The target is a double zinc ribbon domain-containing protein from the Terrabacteria group, possibly a single domain of it.

Target sequence: MLKTFLDMLYPVRCPVCGNIVIPKDRNICTQCEDKLQFISEPRCKKCSKPIDDEQKEYCIDCEKREYHYEQGFSVWIYDSAIKKAIMDFKYRHKKEYAKYFTQAVVERYGNKILYLAPDALVPVPLHKSKYRERGYNQAEILARSIGKELNIPVLPDLLVRNKKTLPQKQLSDKERLKNLREAFEINKAYDENKISKLNRLMLVDDIYTTGSTIEACASVLKQKGISCVYFITLCTGKGF

The site spans helices, loops and a little strand, mixing lysines and arginines with nonpolar and aromatic side chains. The binder is a helical minibinder of 75 residues.

Starting binder: MDYRAAIRDPERRDEALAELHRRFQASMGEGFADFLRAYGLPPELIRTPEQFRALAEQLEQEDLDFVIMYVEANQ

Computed backbone of the complex, before any changes:
Amino acid sequence: MLKTFLDMLYPVRCPVCGNIVIPKDRNICTQCEDKLQFISEPRCKKCSKPIDDEQKEYCIDCEKREYHYEQGFSVWIYDSAIKKAIMDFKYRHKKEYAKYFTQAVVERYGNKILYLAPDALVPVPLHKSKYRERGYNQAEILARSIGKELNIPVLPDLLVRNKKTLPQKQLSDKERLKNLREAFEINKAYDENKISKLNRLMLVDDIYTTGSTIEACASVLKQKGISCVYFITLCTGKGF
Amino acid sequence: MDYRAAIRDPERRDEALAELHRRFQASMGEGFADFLRAYGLPPELIRTPEQFRALAEQLEQEDLDFVIMYVEANQ
């Protein structure tokens, strides 16, 4: 009754096309969802990137690199069908799209996530300059939404992303561009006693590309004594 | 164009980055401007292929890969 009245005032909009969702009980248009490329087998058993050979267990990157995370999952192949929804969620304040994204994560991976039994979800921290411009961390919104659906705690401030500044005699515009990189670390204000009780963590982010960000986060957590690190992302590229 | 292979090849790198810039900027509207703002850069700072190459050299690999994925998904 109250929900039906609110739906008349604030109808659900499709994250792909932006139109009011038909049928009205959904979080995405059926036609738009049919265009999405959901990741299926064959896929990398480590990072979930789709692969083109059923006989392979891992993508090229995971065969060649030692990643410190145990396993990760992604929902969609990043392509023309999903890219605007991701851009709008990431940069244009479409935080409400997290409802559909969470639904998709839970439907595809809810049982797997619960089986892995992470102690908490940890959103990948946003670069400080991006947070100042954007006012939100899309990974945190996603992590909180998933954590609510699965009843898993969220630790939104366990990891931080700091910007290194070079000690400078002079900076050109080119040198300012060099300082865009940041490093991840455990939040120094975080309670050490709480950290010592954590064994299994799941990182949450929107996009997995080469895995550099996820691996950086996993390395920091492993150095702090975390036994297992997993991840969930919305999108990734092909593993071939 | 295979941007990853071309960017790693010194003979092809500059042309590949220039084409990547053109295609990323052509898709840009608010998307390119929003990307630059997330790095704390005014949208007008990256206007030439040389400026984009300088940015690409300093991006974290994940961000350069996002630009490539974004451009490739524009088909």
């Amino acid at each position: 009754m109250l929900k039906t009245f609110l739906d008349m005032l604030y109808p659900v909009r499709c994250p792909v096309c932006g139109n009011i969702v038909i049928p009205k009980d959904r979080n995405i248009c059926t036609q738009c969802e049919d265009k999405l490329q959901f990741i299926s087998e064959p896929r990398c058993k480590k990072c979930s990137k789709p692969i083109d050979d059923e006989q392979k267990e891992y993508c090229i990157d995971c065969e060649k690199r030692e990643y410190h995370y145990e396993q990760g999952f992604s929902v969609w192949i990043y392509d023309s069908a999903i890219k605007k929804a991701i851009m709008d969620f990431k940069y244009r304040h479409k935080k409400e799209y997290a409802k559909y994204f969470t639904q998709a994560v839970v439907e595809r991976y809810g049982n797997k996530i619960l089986y892995l039994a992470p102690d908490a979800l940890v959103p990948v921290p946003l670069h400080k300059s991006k947070y100042r411009e954007r006012g939100y961390n899309q990974a945190e919104i996603l992590a909180r939404s998933i954590g609510k659906e699965l009843n898993i705690p969220v630790l939104p401030d366990l990891l931080v992303r700091n910007k290194k500044t070079l000690p400078q005699k002079q900076l050109s515009d080119k040198e300012r561009l060099k300082n865009l990189r940041e490093a991840f670390e455990i939040n120094k204000a975080y309670d050490e006693n709480k950290i010592s009780k954590l064994n299994r963590l799941m990182l949450v982010d929107d996009i997995y590309t080469t895995g550099s960000t996820i691996e950086a986060c996993a390395s920091v957590l492993k150095q702090k004594g975390i036994s297992c690190v997993y991840f969930i992302t919305l999108c990734t590229g092909k593993g071939f | 164009m295979d941007y990853r292979a071309a960017i790693r090849d010194p003979e092809r790198r500059d042309e590949a980055l220039a084409e990547l810039h053109r295609r990323f900027q052509a898709s840009m509207g608010e998307g390119f401007a929003d990307f630059l703002r997330a790095y704390g850069l005014p949208p007008e700072l990256i206007r030439t292929p040389e400026q984009f190459r300088a940015l690409a050299e300093q991006l974290e690999q994940e961000d350069l890969d996002f630009v490539i994925m974004y451009v490739e998904a524009n088909q």

At the outset, binder helix 5 lies against target Y78, I207 and T209, while binder E60 and D63 form salt bridges with target R161 and K130, respectively. Each trial edits the baseline, the best binder so far. All structures are computed, and every statement about binding is a prediction from a modeled interface, not a measurement.

## Trial 1: position 62

Problem: What does E62V do in helix 5?

Solution: Predicted affinity decreases. Binder E62 only grazes target T213, yet the valine variant has no reliable pose. Losing a negative charge near target R161 may matter, as may valine's weak preference for helices.

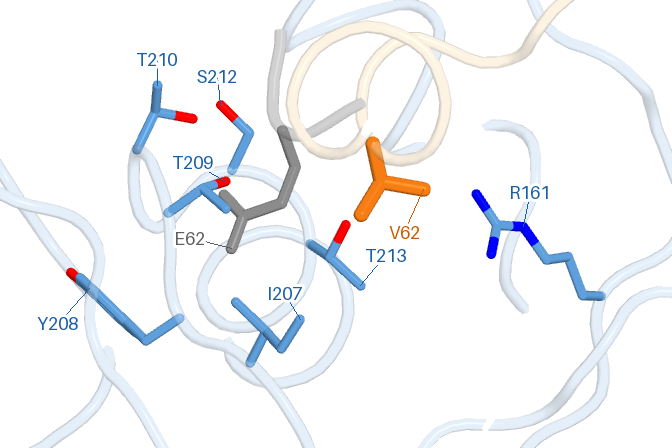
E62V near target R161, T209 and T213, with the old side chain gray, the new one orange and target residues blue. The close-ups each come from a single predicted structure, whose polar contacts are dashed; the discussion ignores those that don't recur across predictions.

## Trial 2: position 72

Problem: How does the charge reversal E72R fare in helix 5?

Solution: Computed binding goes up, and the edit enters the baseline. Binder E72 has no lasting contact, and arginine just brushes target G239. However, the pose shifts: binder R4 and D65 now rest on target F240, and binder F66 on target K90. This reseating may explain the gain.

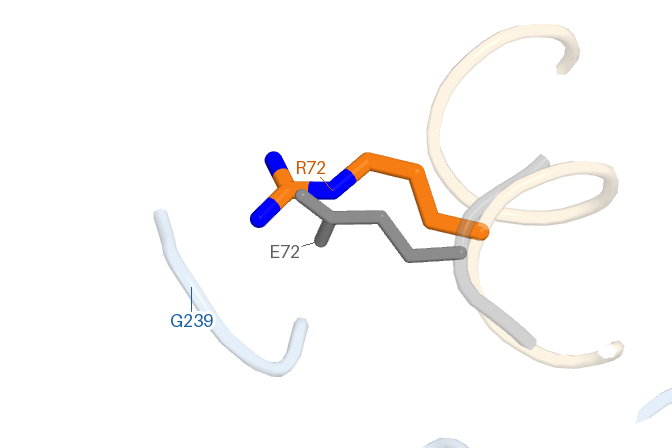
E72R beside target G239.

## Trial 3: position 13

Problem: What follows from R13Y in helix 2?

Solution: Predicted affinity is about the same, so R13 stays. Tyrosine keeps arginine's packing against target K169 without the clash of positive charges. Elsewhere, binder F66 reaches target Y78, while binder Y70 loses a backbone hydrogen bond with target K83. These changes may cancel.

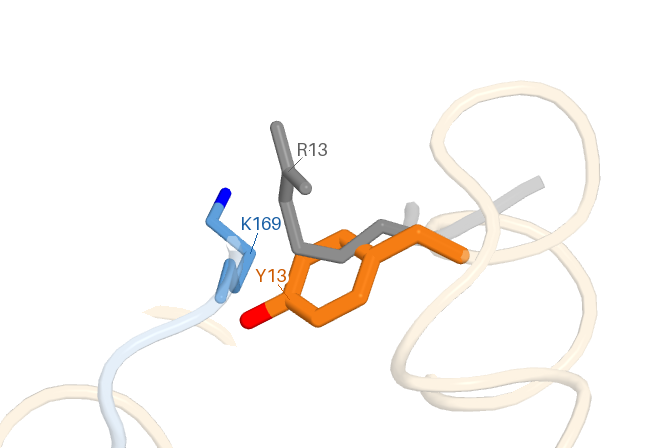
R13Y beside target K169.

## Trial 4: position 73

Problem: What is the effect of A73G in helix 5?

Solution: The result is a predicted loss. Binder A73 nestles against target Y78 and D79, whereas glycine leaves the placement uncertain. Removing the methyl group probably sacrifices a close fit and loosens the helix.

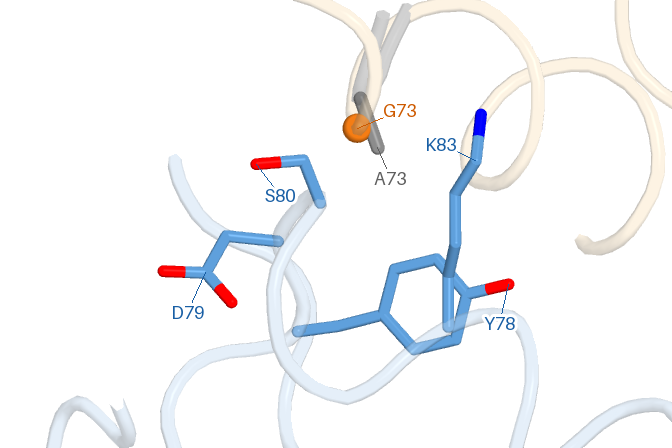
A73G near target Y78, D79, S80 and K83.

## Trial 5: positions 72 and 73

Problem: How do R72G and A73I fare together in helix 5?

Solution: Computed binding goes down sharply, with no dependable pose. Glycine removes the binder arginine that skims target G239, and isoleucine adds bulk where alanine meets target Y78 and D79. A floppier helix or crowding could be responsible.

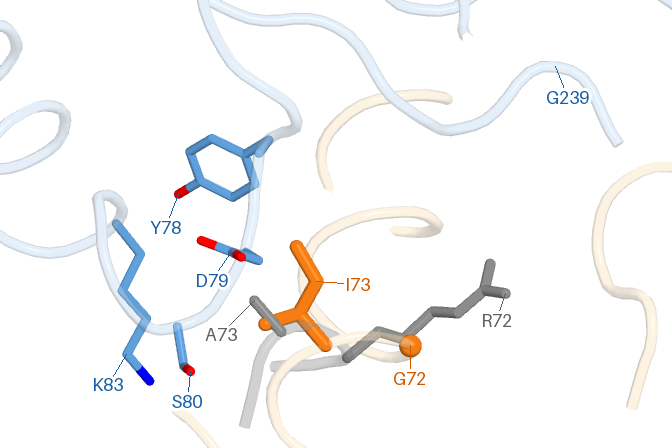
R72G and A73I near target Y78, D79 and G239.

## Trial 6: positions 28 and 62

Problem: What happens with M28Q in helix 2 and E62I in helix 5?

Solution: The pair brings a large predicted loss and no trustworthy pose. In the current baseline, binder E62 forms salt bridges with target K130 and R161 and a hydrogen bond to target T213, which isoleucine cannot do. Glutamine also makes position 28 polar where methionine meets target M87. Either edit could be costly.

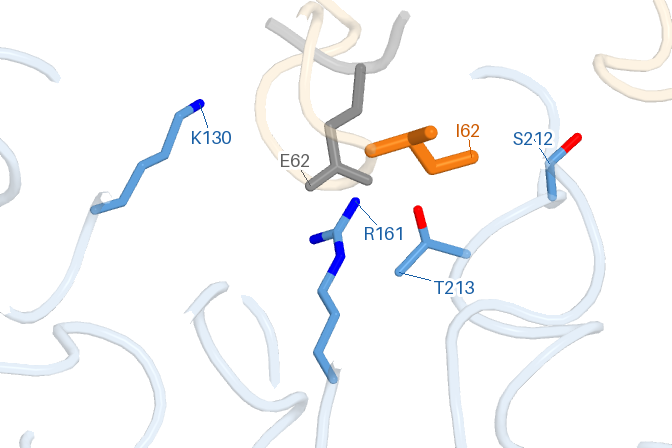
E62I near target K130, R161 and T213.

## Trial 7: positions 59 and 62

Problem: What comes of L59V, in a loop, combined with E62W?

Solution: Predicted affinity decreases steeply, and the model cannot place the binder with confidence. Binder L59 only lightly touches target L166 and P167. Tryptophan replaces the acid that pairs with target K130 and R161, the likelier cause, though valine's share is unknown.

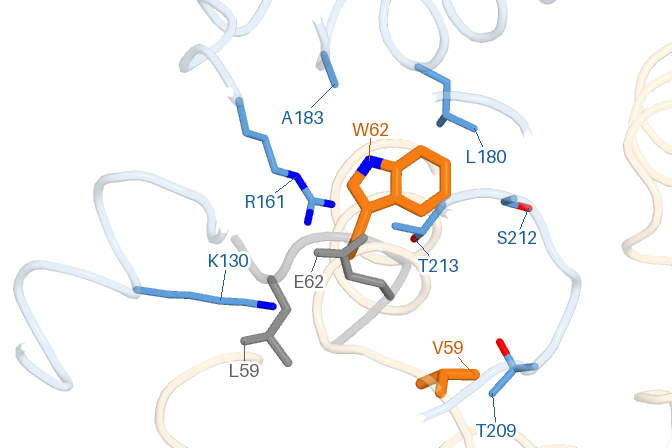
E62W and L59V near target K130, R161 and T213.

## Trial 8: position 68

Problem: How does I68G affect the contact made by helix 5?

Solution: The variant is predicted to bind far worse, and its pose is uncertain. Binder I68 lies against the ring of target F240. Glycine offers no side chain to cover that greasy surface and may also weaken the helix.

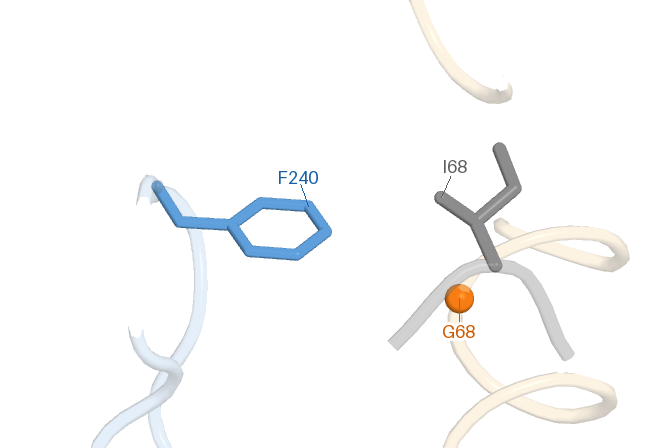
I68G, laid onto the baseline's pose, beside target F240.

## Trial 9: position 74

Problem: What does N74D change near the end of helix 5?

Solution: It gives a predicted gain and is carried forward. Asparagine's hydrogen bond to target K83 becomes a salt bridge, so adding charge at nearly the same size plausibly suits this lysine. Binder S27 also gains a hydrogen bond to that lysine, and binder Q61 meets target Q168.

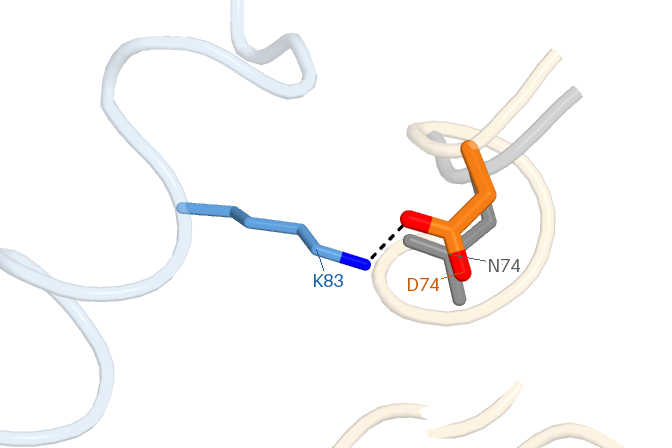
N74D beside target K83.

## Trial 10: position 56

Problem: What does A56G do in helix 4?

Solution: Computed binding is essentially unchanged, and the baseline keeps A56. Neither alanine nor glycine holds a steady contact with the target, which probably explains the indifference.

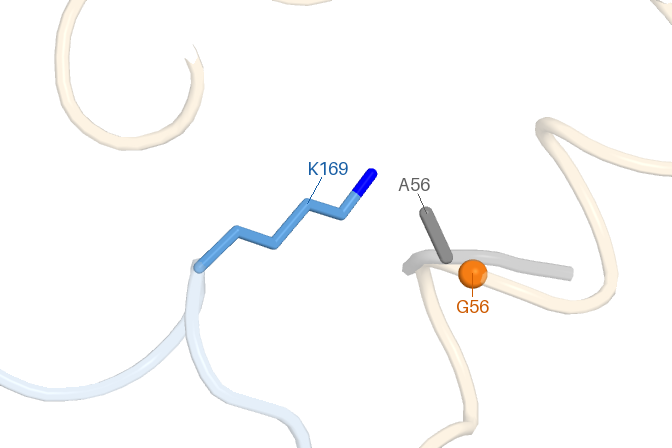
A56G with target K169.

## Trial 11: positions 35 and 62

Problem: How does the binder respond to F35M in helix 3 together with E62D?

Solution: Computed binding goes down. Methionine still rests on target Y91, as phenylalanine does. The shorter aspartate keeps target R161 and T213 but loses the salt bridge to target K130. Binder R4 finds new partners, while binder S27, M28 and Q61 lose contacts. Reduced reach at position 62 may contribute, but the edits' effects cannot be separated.

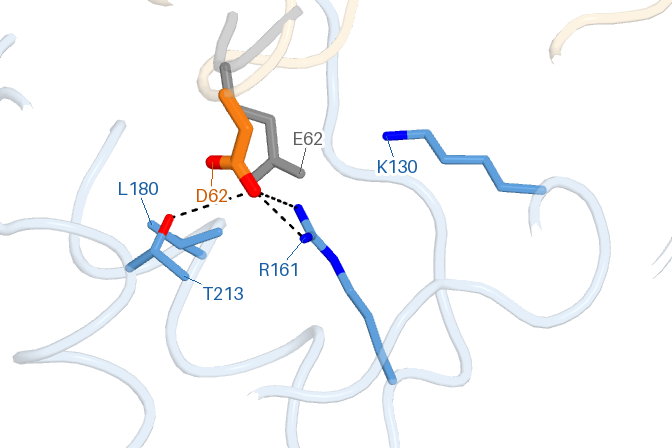
E62D near target K130, R161 and T213.

## Trial 12: position 69

Problem: What is the outcome of M69F in helix 5?

Solution: Predicted affinity decreases greatly. Both side chains touch target Y78, I207 and T209, but phenylalanine meets target T236 and G237 in place of F240. Binder D65 also loses target F240. A rigid ring seems to fit this hollow less well than flexible methionine.

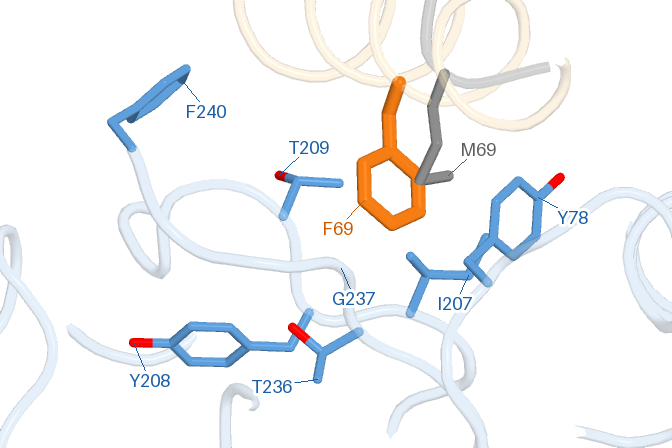
M69F among target Y78, I207, T209, T236, G237 and F240.

## Trial 13: positions 64 and 70

Problem: What do L64F and Y70F do together in helix 5?

Solution: A large predicted loss follows, with no settled pose. Binder L64 has no steady contact, while binder Y70 leans on target K83 and M87 and shares a backbone hydrogen bond with that lysine. Phenylalanine keeps the ring at position 70 and drops only the hydroxyl, so these contacts do not readily explain the loss.

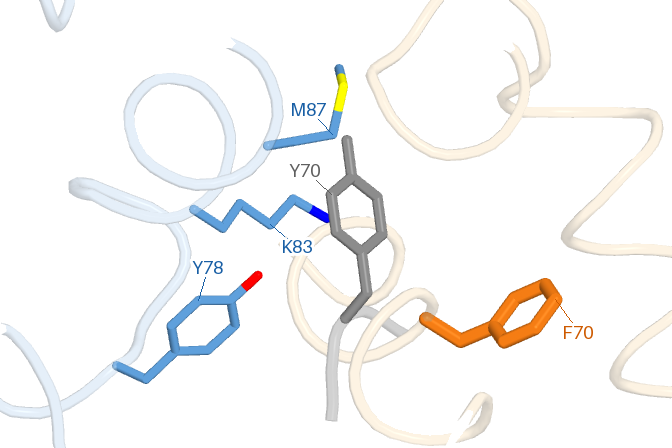
Y70F, laid onto the baseline's pose, near target Y78, K83 and M87.

## Trial 14: position 66

Problem: How does F66L play out in helix 5?

Solution: The binder is predicted to bind worse. Phenylalanine touches target K90, Y91 and I207, while leucine retains only I207. Binder Y70 also trades target K83 for target Y78. Losing touch with the lysine and tyrosine at target positions 90 and 91 may be the main cost.

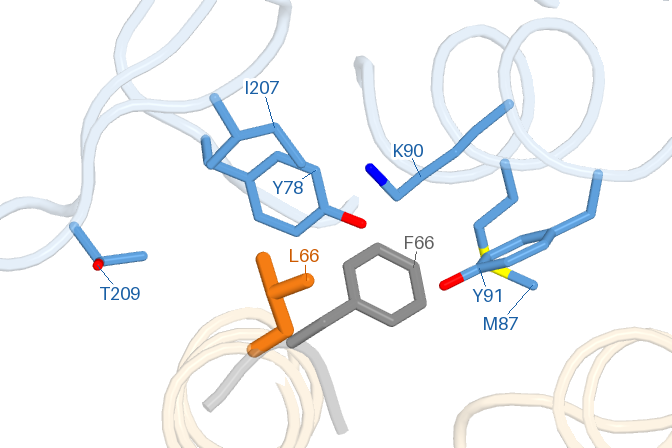
F66L near target K90, Y91 and I207.

## Trial 15: position 74

Problem: What follows from the charge reversal D74R?

Solution: Predicted affinity decreases. The salt bridge to target K83 gives way to a backbone hydrogen bond with target S80, and binder E60 and A73 each lose a hydrogen bond. The preference for aspartate over both asparagine and arginine suggests that this lysine favors a negative partner.

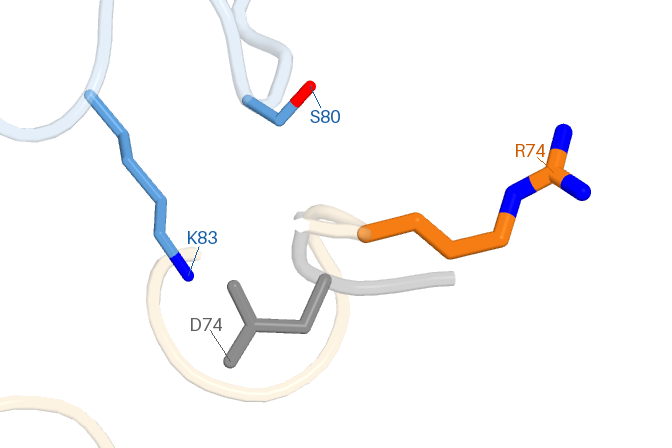
D74R beside target S80 and K83.

## Trial 16: position 65

Problem: What is the effect of D65M in helix 5?

Solution: Computed binding goes down markedly, and no convincing pose emerges. Binder D65 sits against target F240, a ring that methionine might seem to suit, so this contact does not explain the result. Losing negative charge near a basic site is one possibility.

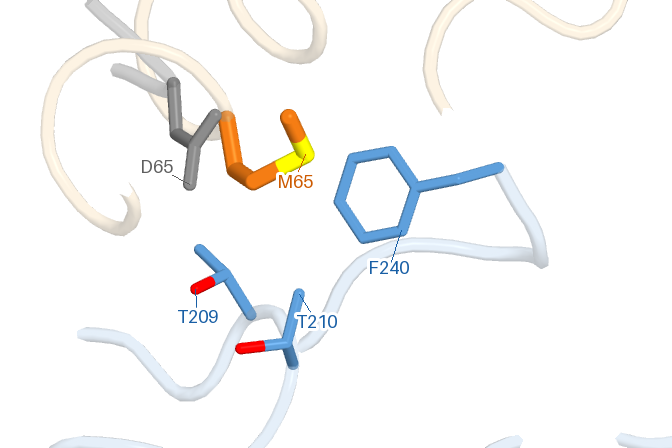
D65M near target T209, T210 and F240.

## Trial 17: position 37

Problem: Does R37N in helix 3 alter predicted binding?

Solution: Predicted affinity holds roughly steady, so the edit is not kept. Arginine and asparagine both just skim target E133, suggesting a peripheral position. Binder Y39 gains contact with target K130, without evident benefit.

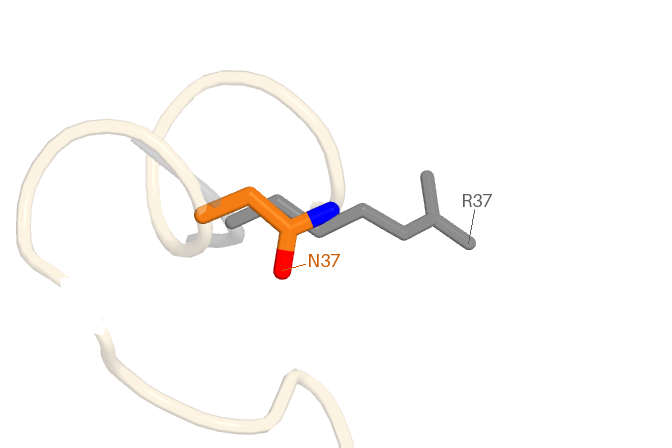
R37N, with no target residue close enough to be drawn.

## Trial 18: positions 39 and 66

Problem: How does Y39Q in helix 3 fare alongside F66D?

Solution: The pair gives a large predicted gain and becomes the baseline. Position 39 stays marginal, grazing target Y91 and E133 but no longer K130. Aspartate at 66 gives up target I207, yet keeps packing on target K90 and Y91, adding a salt bridge to the lysine and a hydrogen bond to the tyrosine. Binder F24, E60 and Q61 gain contacts, although Q61 leaves target Q168 and binder A73 loses its hydrogen bond with target S80. The new polar bonds at 66 are a plausible cause, but neither edit is tested alone.

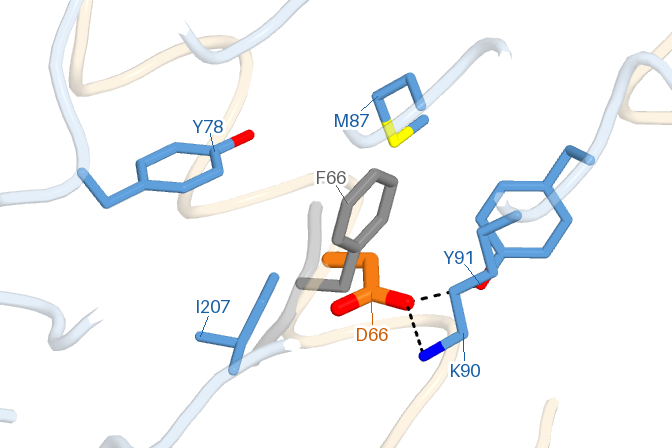
F66D near target K90, Y91 and I207.

## What the predictions favor

The best design combines E72R, N74D, Y39Q and F66D. It is predicted to bind far better than the start, with a confidently modeled interface.

Final binder: MDYRAAIRDPERRDEALAELHRRFQASMGEGFADFLRAQGLPPELIRTPEQFRALAEQLEQEDLDDVIMYVRADQ

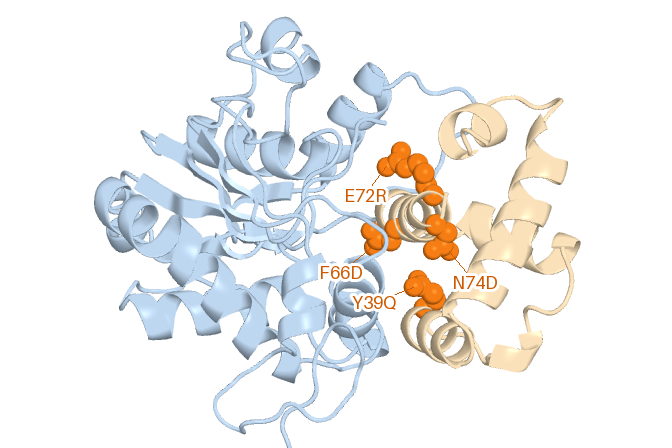
The final complex, with the target pale blue, the binder pale orange and side chains that differ from the start as orange spheres.

Binder helix 5 carries most of the interface, and the predictions favor acids facing the target's basic residues. In the final model, binder E62 pairs with target K90 and R161, binder D63 with target K130 and R134, binder D66 with target K90, and binder D74 with target K83.

They also favor closely fitted packing: flexible M69 against target Y78, I207, T209 and F240, nonpolar I68 on target F240, and small A73 beside target Y78 and D79. Binder D65 and R72 are worth keeping, as is Y70 on less direct evidence. Binder positions 13, 37 and 56 tolerate the edits tried.

The predictions argue against glycine at binder positions 68 and 73, nonpolar replacements at 62 and 65, leucine at 66, phenylalanine at 69, and a positive charge at 74.